A minibinder against a bacterial PTS EIIA type-2 domain-containing protein

Target sequence: MQISNLLSTETIVLSLKHSDKEGIIEELLDLAVKTGKVKDRKKALKALLDREDLGSTGLESGLAIPHARTNAVNGVALALGISKTGIDFQSADGKPSHLFFLLLAAENETSVNVQVLALIARMNLSSEFRSKMVSVDSAESALEIVRAMEG

Starting binder, 88 residues: QKFFFSFSDDFFDADDILLVLMYLYKNLSDEEKKYFKRFLEDLEKALEKDLSDEEVIEVLKEFAEKVLKRFNFNDERFRKKVKKYFKV

Predicted complex (target, then binder):
Amino acid sequence: MQISNLLSTETIVLSLKHSDKEGIIEELLDLAVKTGKVKDRKKALKALLDREDLGSTGLESGLAIPHARTNAVNGVALALGISKTGIDFQSADGKPSHLFFLLLAAENETSVNVQVLALIARMNLSSEFRSKMVSVDSAESALEIVRAMEG
Amino acid sequence: QKFFFSFSDDFFDADDILLVLMYLYKNLSDEEKKYFKRFLEDLEKALEKDLSDEEVIEVLKEFAEKVLKRFNFNDERFRKKVKKYFKV
Repeated sequence: MQISNLLSTETIVLSLKHSDKEGIIEELLDLAVKTGKVKDRKKALKALLDREDLGSTGLESGLAIPHARTNAVNGVALALGISKTGIDFQSADGKPSHLFFLLLAAENETSVNVQVLALIARMNLSSEFRSKMVSVDSAESALEIVRAMEG
Repeated sequence: QKFFFSFSDDFFDADDILLVLMYLYKNLSDEEKKYFKRFLEDLEKALEKDLSDEEVIEVLKEFAEKVLKRFNFNDERFRKKVKKYFKV
């Protein structure tokens, strides 16, 4: 799986503006809308917030993966946000989240959805990946790091 | 027993199985983390096939069972954390 093909410089932001969970999810969703795959932003936002209410998608080592399956999107849409200072996303380890992958998948895209989640999880096991992504100085450089480490 | 059954019945949203397993990652030793990485690589390879939703569910069940057996997650503290995370 090559998740770099799901990203572009338009769907990557280096400095998230919001500091609250719902604001972060809205900001990332607006990046994902730029893919042209989100048919119904309001329905997509509801699906993301409903999923987040079941349990935080803030994970170990500064990673958060807000995600939902919903017919509000065609195929699979991915966005990437970075916060160098970190955001309280109620993560499992109680620490700030720095790297955010927002994932939307149509309900019939179970295999691709799981493949994307597994790949993101594997890349984030690397301390090199984590430090490079938080230190990146452009959306293009962030995309190059993903390309180099997704294989 | 009930936690393992919950993986097969309550947590069987494919998206959430991986997040539960990522939650376990912080409790792993450095050697165990290497083993977990290999499990993820094996999962990625198994999913490269053209699978139905039911087949993906079966791949995820097998993956979860291998992880739970390898790392012996019968600890009550772990079960409590998983229940709290998934509100079950």

The site on this EIIA protein combined a largely helical stretch from T110 to L125 with a neighbouring surface formed by R51, L59, E60, H67 and R69. The binder's first helix laid L18, L19 and M22 across the mostly nonpolar middle, while its D13, D15 and D16 paired with target arginines. Its second helix ran along target V114 to L125, and its third met target T110, S111 and V114. All structures and effects described here come from computational predictions of the interface, not from measurements.

Each mutant was made from the best design so far, called the reference. The first, D16V+K87I, left predicted affinity about the same and was not kept. In the binder's first helix, V16 could not maintain the aspartate's salt bridge to target R51, and nearby D15 lost its bridge to target R69. Binder K87, in the tail, had only grazed target L54. These charge pairs seemed to contribute little, perhaps because water competes for them.

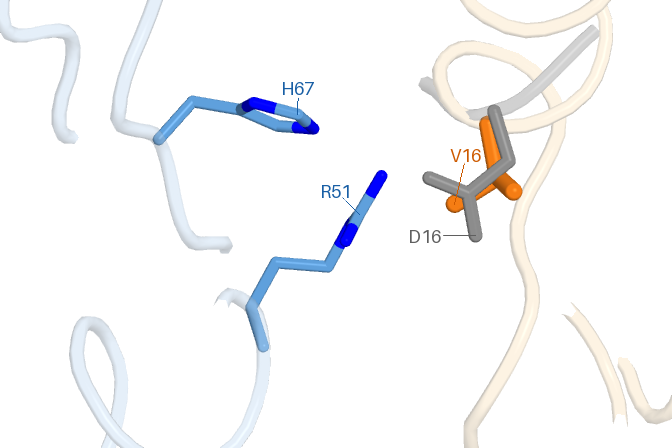
D16V beside target R51 and H67, with the old side chain gray, the new one orange and target residues blue. Throughout, dashed lines are the polar contacts of just the one model drawn; only those that persist from model to model count as bonds in the text.

L18S+V56I decreased predicted affinity. Binder L18 had rested against target V114, L117 and A118, and V56, in the third helix, against target T110 and S111. The mutant could not be placed reliably on the target. A small polar serine is a plausible misfit for that greasy patch, although the two mutations were not separated.

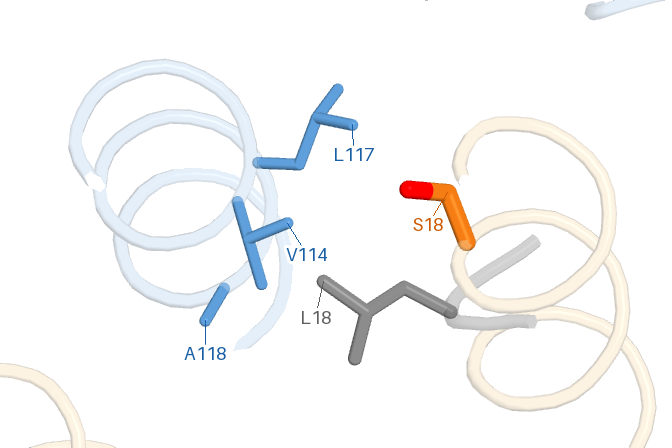
L18S laid onto the reference pose, with target V114, L117 and A118.

With E41V, in the second helix, predicted affinity was essentially unchanged, and the reference stayed. The glutamate had leaned on target R122, which valine hardly reached, and binder D15 again lost its bridge to target R69. Neither contact appeared essential.

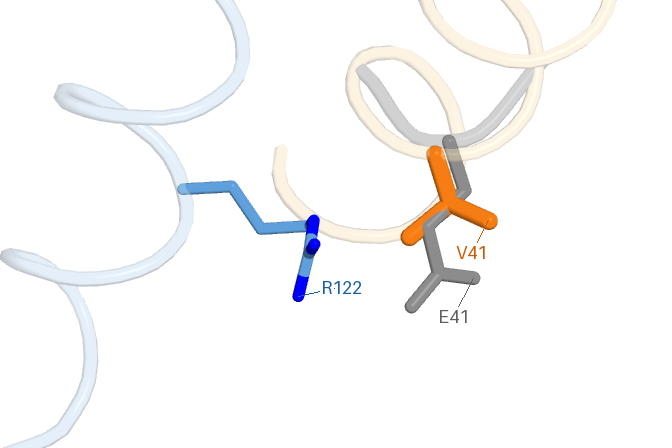
E41V next to target R122.

Predicted affinity decreased with M22E. From the first helix, the methionine had spanned target L59 and A121. No dependable bound arrangement emerged for the mutant, but the likely cost was putting a carboxylate between nonpolar side chains that could not replace its surrounding water.

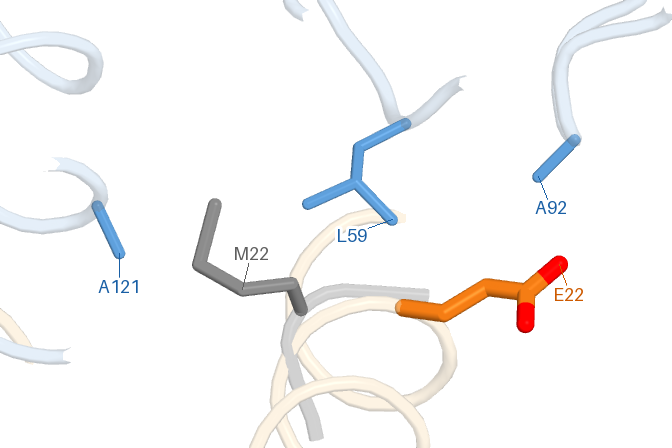
M22E with target L59, A92 and A121.

L47V+V56P brought a large decrease in predicted affinity. Binder L47, in the second helix, had packed against target V114 and Q115 and made backbone hydrogen bonds to S111 and Q115. The mutant's placement was uncertain. Valine has less reach than leucine, and proline tends to disrupt helices, so either mutation could have unsettled this end of the interface.

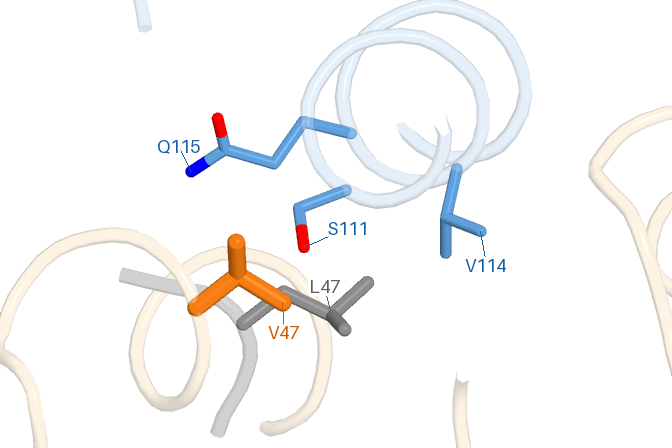
L47V with target S111, V114 and Q115.

E41S+L60I made no appreciable difference to predicted affinity and was set aside. Binder S41 let go of target R122, while I60, in the third helix, touched target V114 as leucine had. Binder K26 gained a backbone hydrogen bond to target E60. Position 41 again looked permissive, and a similar hydrophobic side chain seemed adequate at binder position 60.

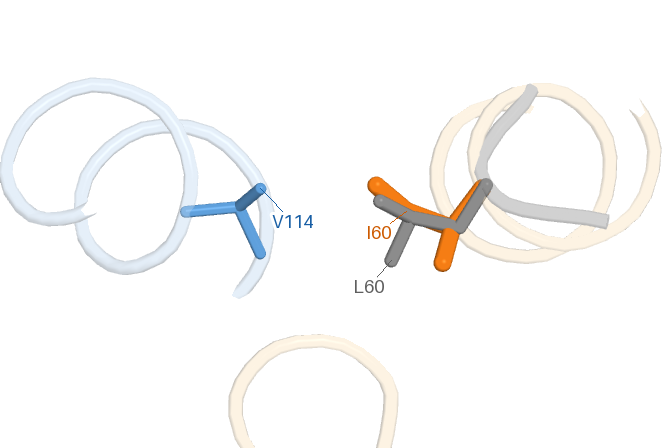
L60I against target V114.

L18F+D53E increased predicted affinity and became the reference. Binder F18 concentrated its packing on target L117, where leucine had also reached V114 and A118. In the third helix, E53 still lay against target T110 but exchanged the hydrogen bond to it for a salt bridge with R69. Binder Y23 lost contact with target A92. The longer acid's reach or the aromatic ring's larger surface could explain the gain.

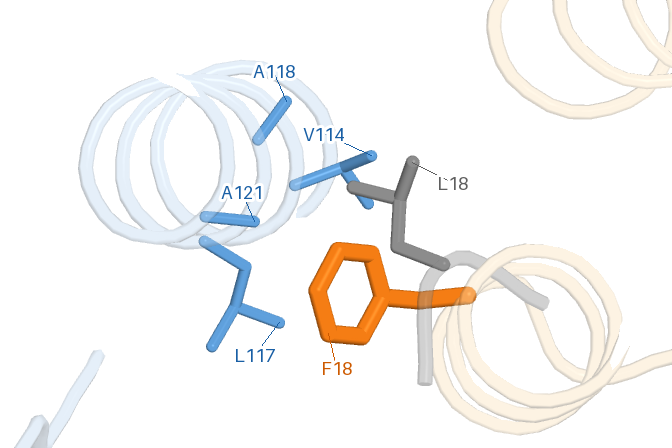
L18F with target V114, L117, A118 and A121.

A14L, in the first helix, decreased predicted affinity. The alanine had only brushed target T110 and V114, and leucine found no lasting partner. Binder D16 gained a hydrogen bond to target H67, but binder M22 came away from target L59. The added bulk may have nudged the helix out of its seat.

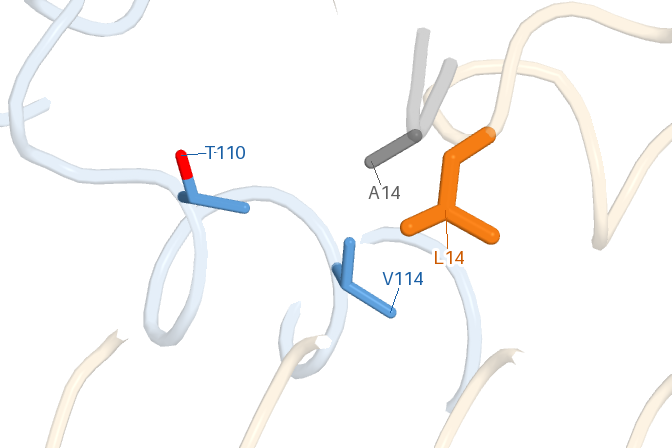
A14L near target T110 and V114.

Predicted affinity increased with D15E, which was carried forward. Like the aspartate, binder E15 formed a salt bridge with target R69 and a hydrogen bond to N113, but it also packed against H67, R69, V114 and L117. Binder V56 picked up target V114 as well. One extra methylene apparently let this first-helix residue fill more of the site while keeping its polar partners.

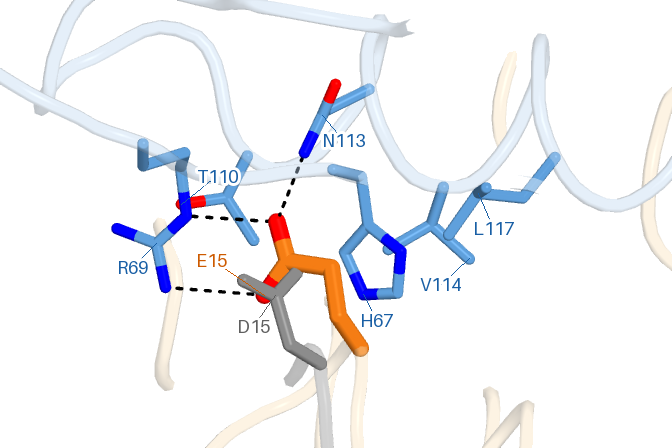
D15E among target H67, R69, T110, N113, V114 and L117.

F36Y+L47Q, both in the second helix, decreased predicted affinity sharply. Binder position 36 was marginal before and after, skimming target L125 and then A121. Q47 gave up leucine's packing on target V114 and Q115 and its backbone hydrogen bond to S111, retaining only a faint touch on Q115. Binder K49 also lost its backbone bond to target S111. Making position 47 polar was the likelier cause, though the tyrosine could have contributed.

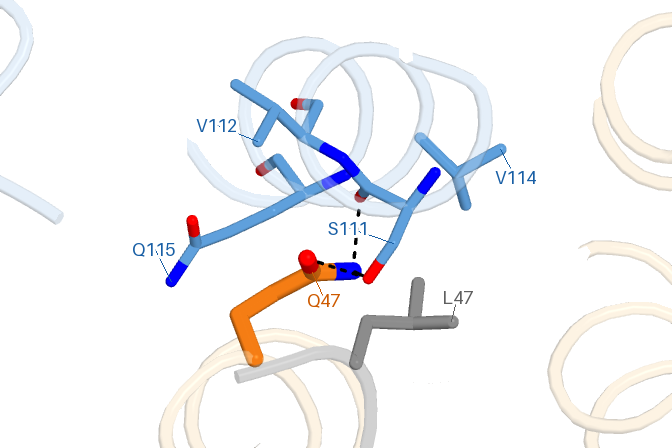
L47Q with target S111, V112, V114 and Q115.

A large decrease in predicted affinity followed D13P+L47Y. Binder position 13, in a loop, stayed at the fringe of target R69. Y47 kept contact with target Q115 and reached M1, packing against it and hydrogen bonding to its backbone, but left S111 and V114. Binder E15 also lost target V114. The ring may have been too large for leucine's niche, although the proline's share is unknown.

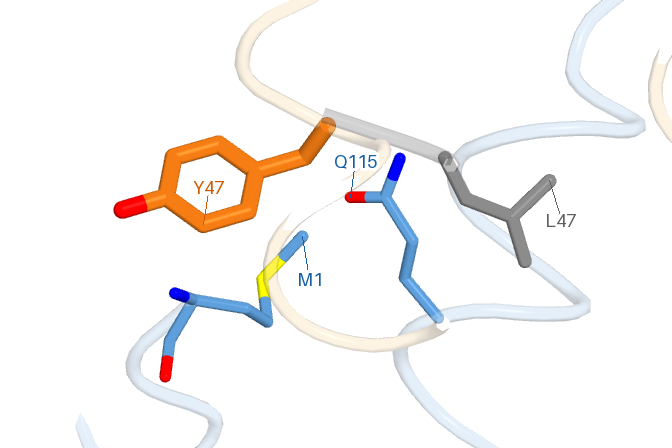
L47Y with target M1 and Q115, the old binder laid onto the new pose.

For E44Y+L47H, predicted affinity decreased greatly. Binder E44, in the second helix, had formed a salt bridge with target R122 and a backbone hydrogen bond to Q115, and had packed against A118, L119 and R122. Tyrosine retained L119 and reached target E150 instead. Binder H47 held only target Q115, and the binder shifted on the site. Losing both the charge pair and the leucine's fit probably outweighed the new contacts.

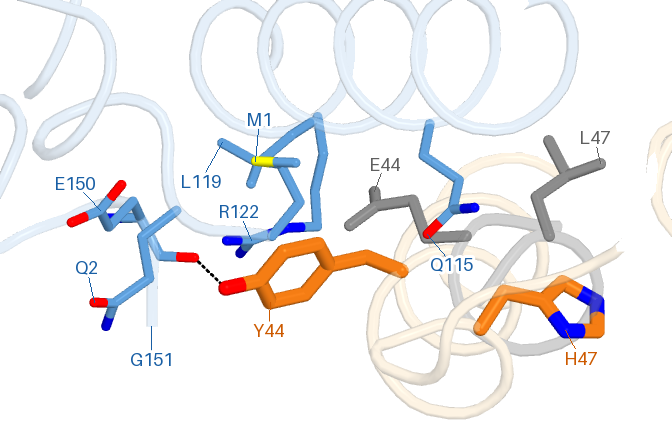
E44Y+L47H with target residues including Q115, L119, R122 and E150.

Predicted affinity held about level with E53T, so the reference kept E53. Threonine dropped the salt bridge to target R69 but packed against T110 and hydrogen bonded to it, much as the original aspartate had. The bridge therefore looked replaceable, which hints, without proving it, that F18 mattered in the earlier gain.

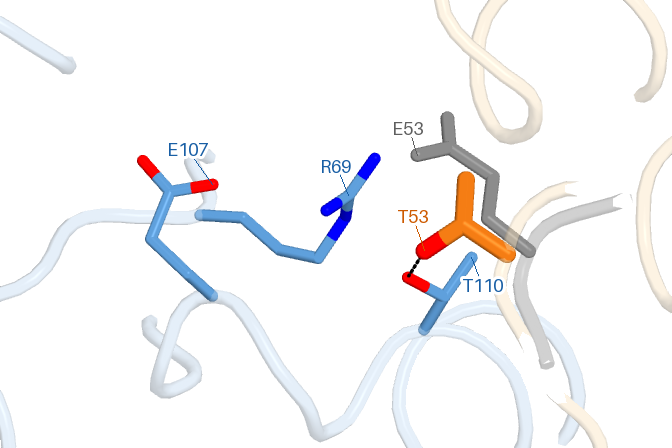
E53T with target R69, E107 and T110.

L19M+Y25T, both in the first helix, gave an increase in predicted affinity and became the reference. Binder M19 kept leucine's contacts with target L59 and H67 and extended to T57. T25 gave up tyrosine's packing on target E60 and L125, only grazing E60. Binder F36 took over from K37 against target L125, and binder N27 gained a backbone hydrogen bond to target E60. Methionine's flexible reach may have helped, as may the rearrangement around the smaller threonine, even though binder K33 came near the similarly charged target R130.

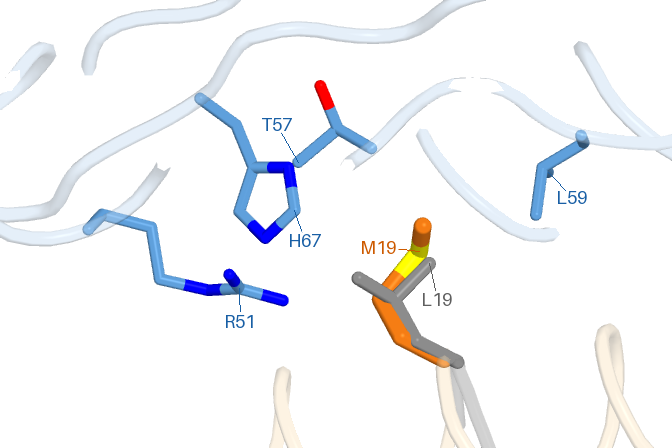
L19M with target R51, T57, L59 and H67.

N27Y+L40A decreased predicted affinity. In the loop after the first helix, Y27 lost the backbone hydrogen bond to target E60. In the second helix, L40 had covered target A118, A121 and R122, whereas alanine reached only R122. Binder F36 also left target L125. New polar contacts from binder T25 and K33 to target E60 apparently did not make up for these losses.

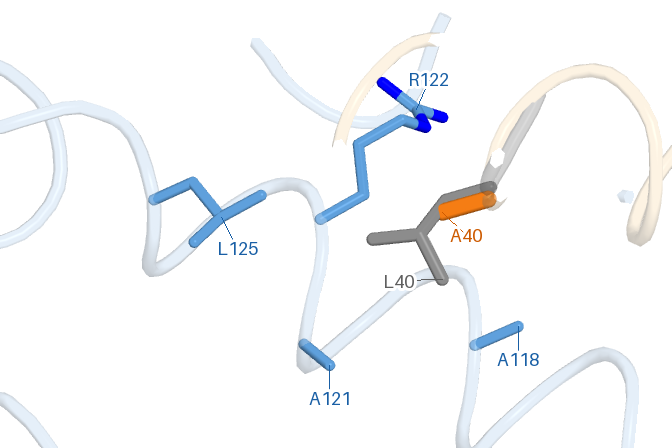
L40A with target A118, A121, R122 and L125.

N27G left predicted affinity practically where it was and was not adopted. Glycine preserved the backbone hydrogen bond to target E60, suggesting that the asparagine side chain was unnecessary.

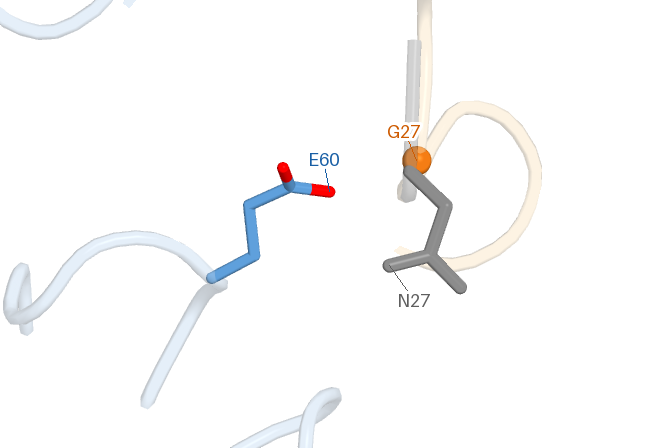
N27G beside target E60.

The best design overall was D15E+L18F+L19M+Y25T+D53E, with a confidently modelled interface and a large increase in predicted affinity over the start.

Final binder: QKFFFSFSDDFFDAEDIFMVLMYLTKNLSDEEKKYFKRFLEDLEKALEKDLSEEEVIEVLKEFAEKVLKRFNFNDERFRKKVKKYFKV

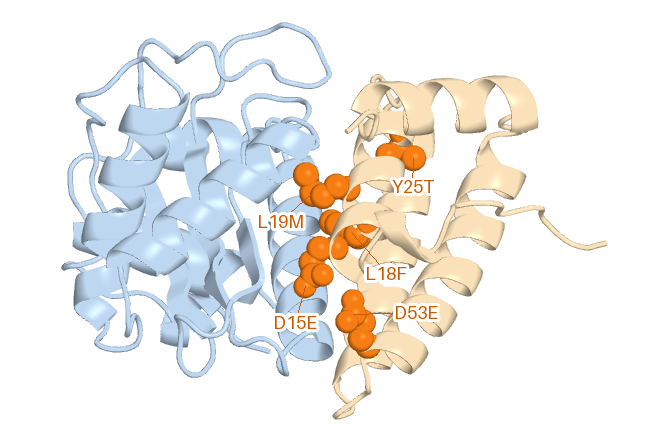
The final complex, with the target pale blue, the binder pale orange and side chains that differ from the start as orange spheres.

The predictions favored a binder that covers the target's nonpolar middle with well-fitted hydrophobic side chains. In the first helix, that meant F18 against target L117 and A118, M19 against T57, L59 and H67, and M22 between L59 and A121. In the second, it meant L40 over target A118 and A121, and L47 against V114 and Q115, supported by V56 and L60 from the third. Every mutant that replaced L47 fared far worse, although each carried another mutation. Among the acids, the clearest preference was for glutamate at binder position 15, where it both packed and paired with target R69. Binder E44 played a similar part at target R122.

Binder positions 16, 27, 41 and 53 each tolerated some change. The predictions argued against a charge at 22 or bulk at 14 and, less directly, against small residues at 18 or 40, proline at 56, and trading away E44 or L47 for contacts at the edge of the site.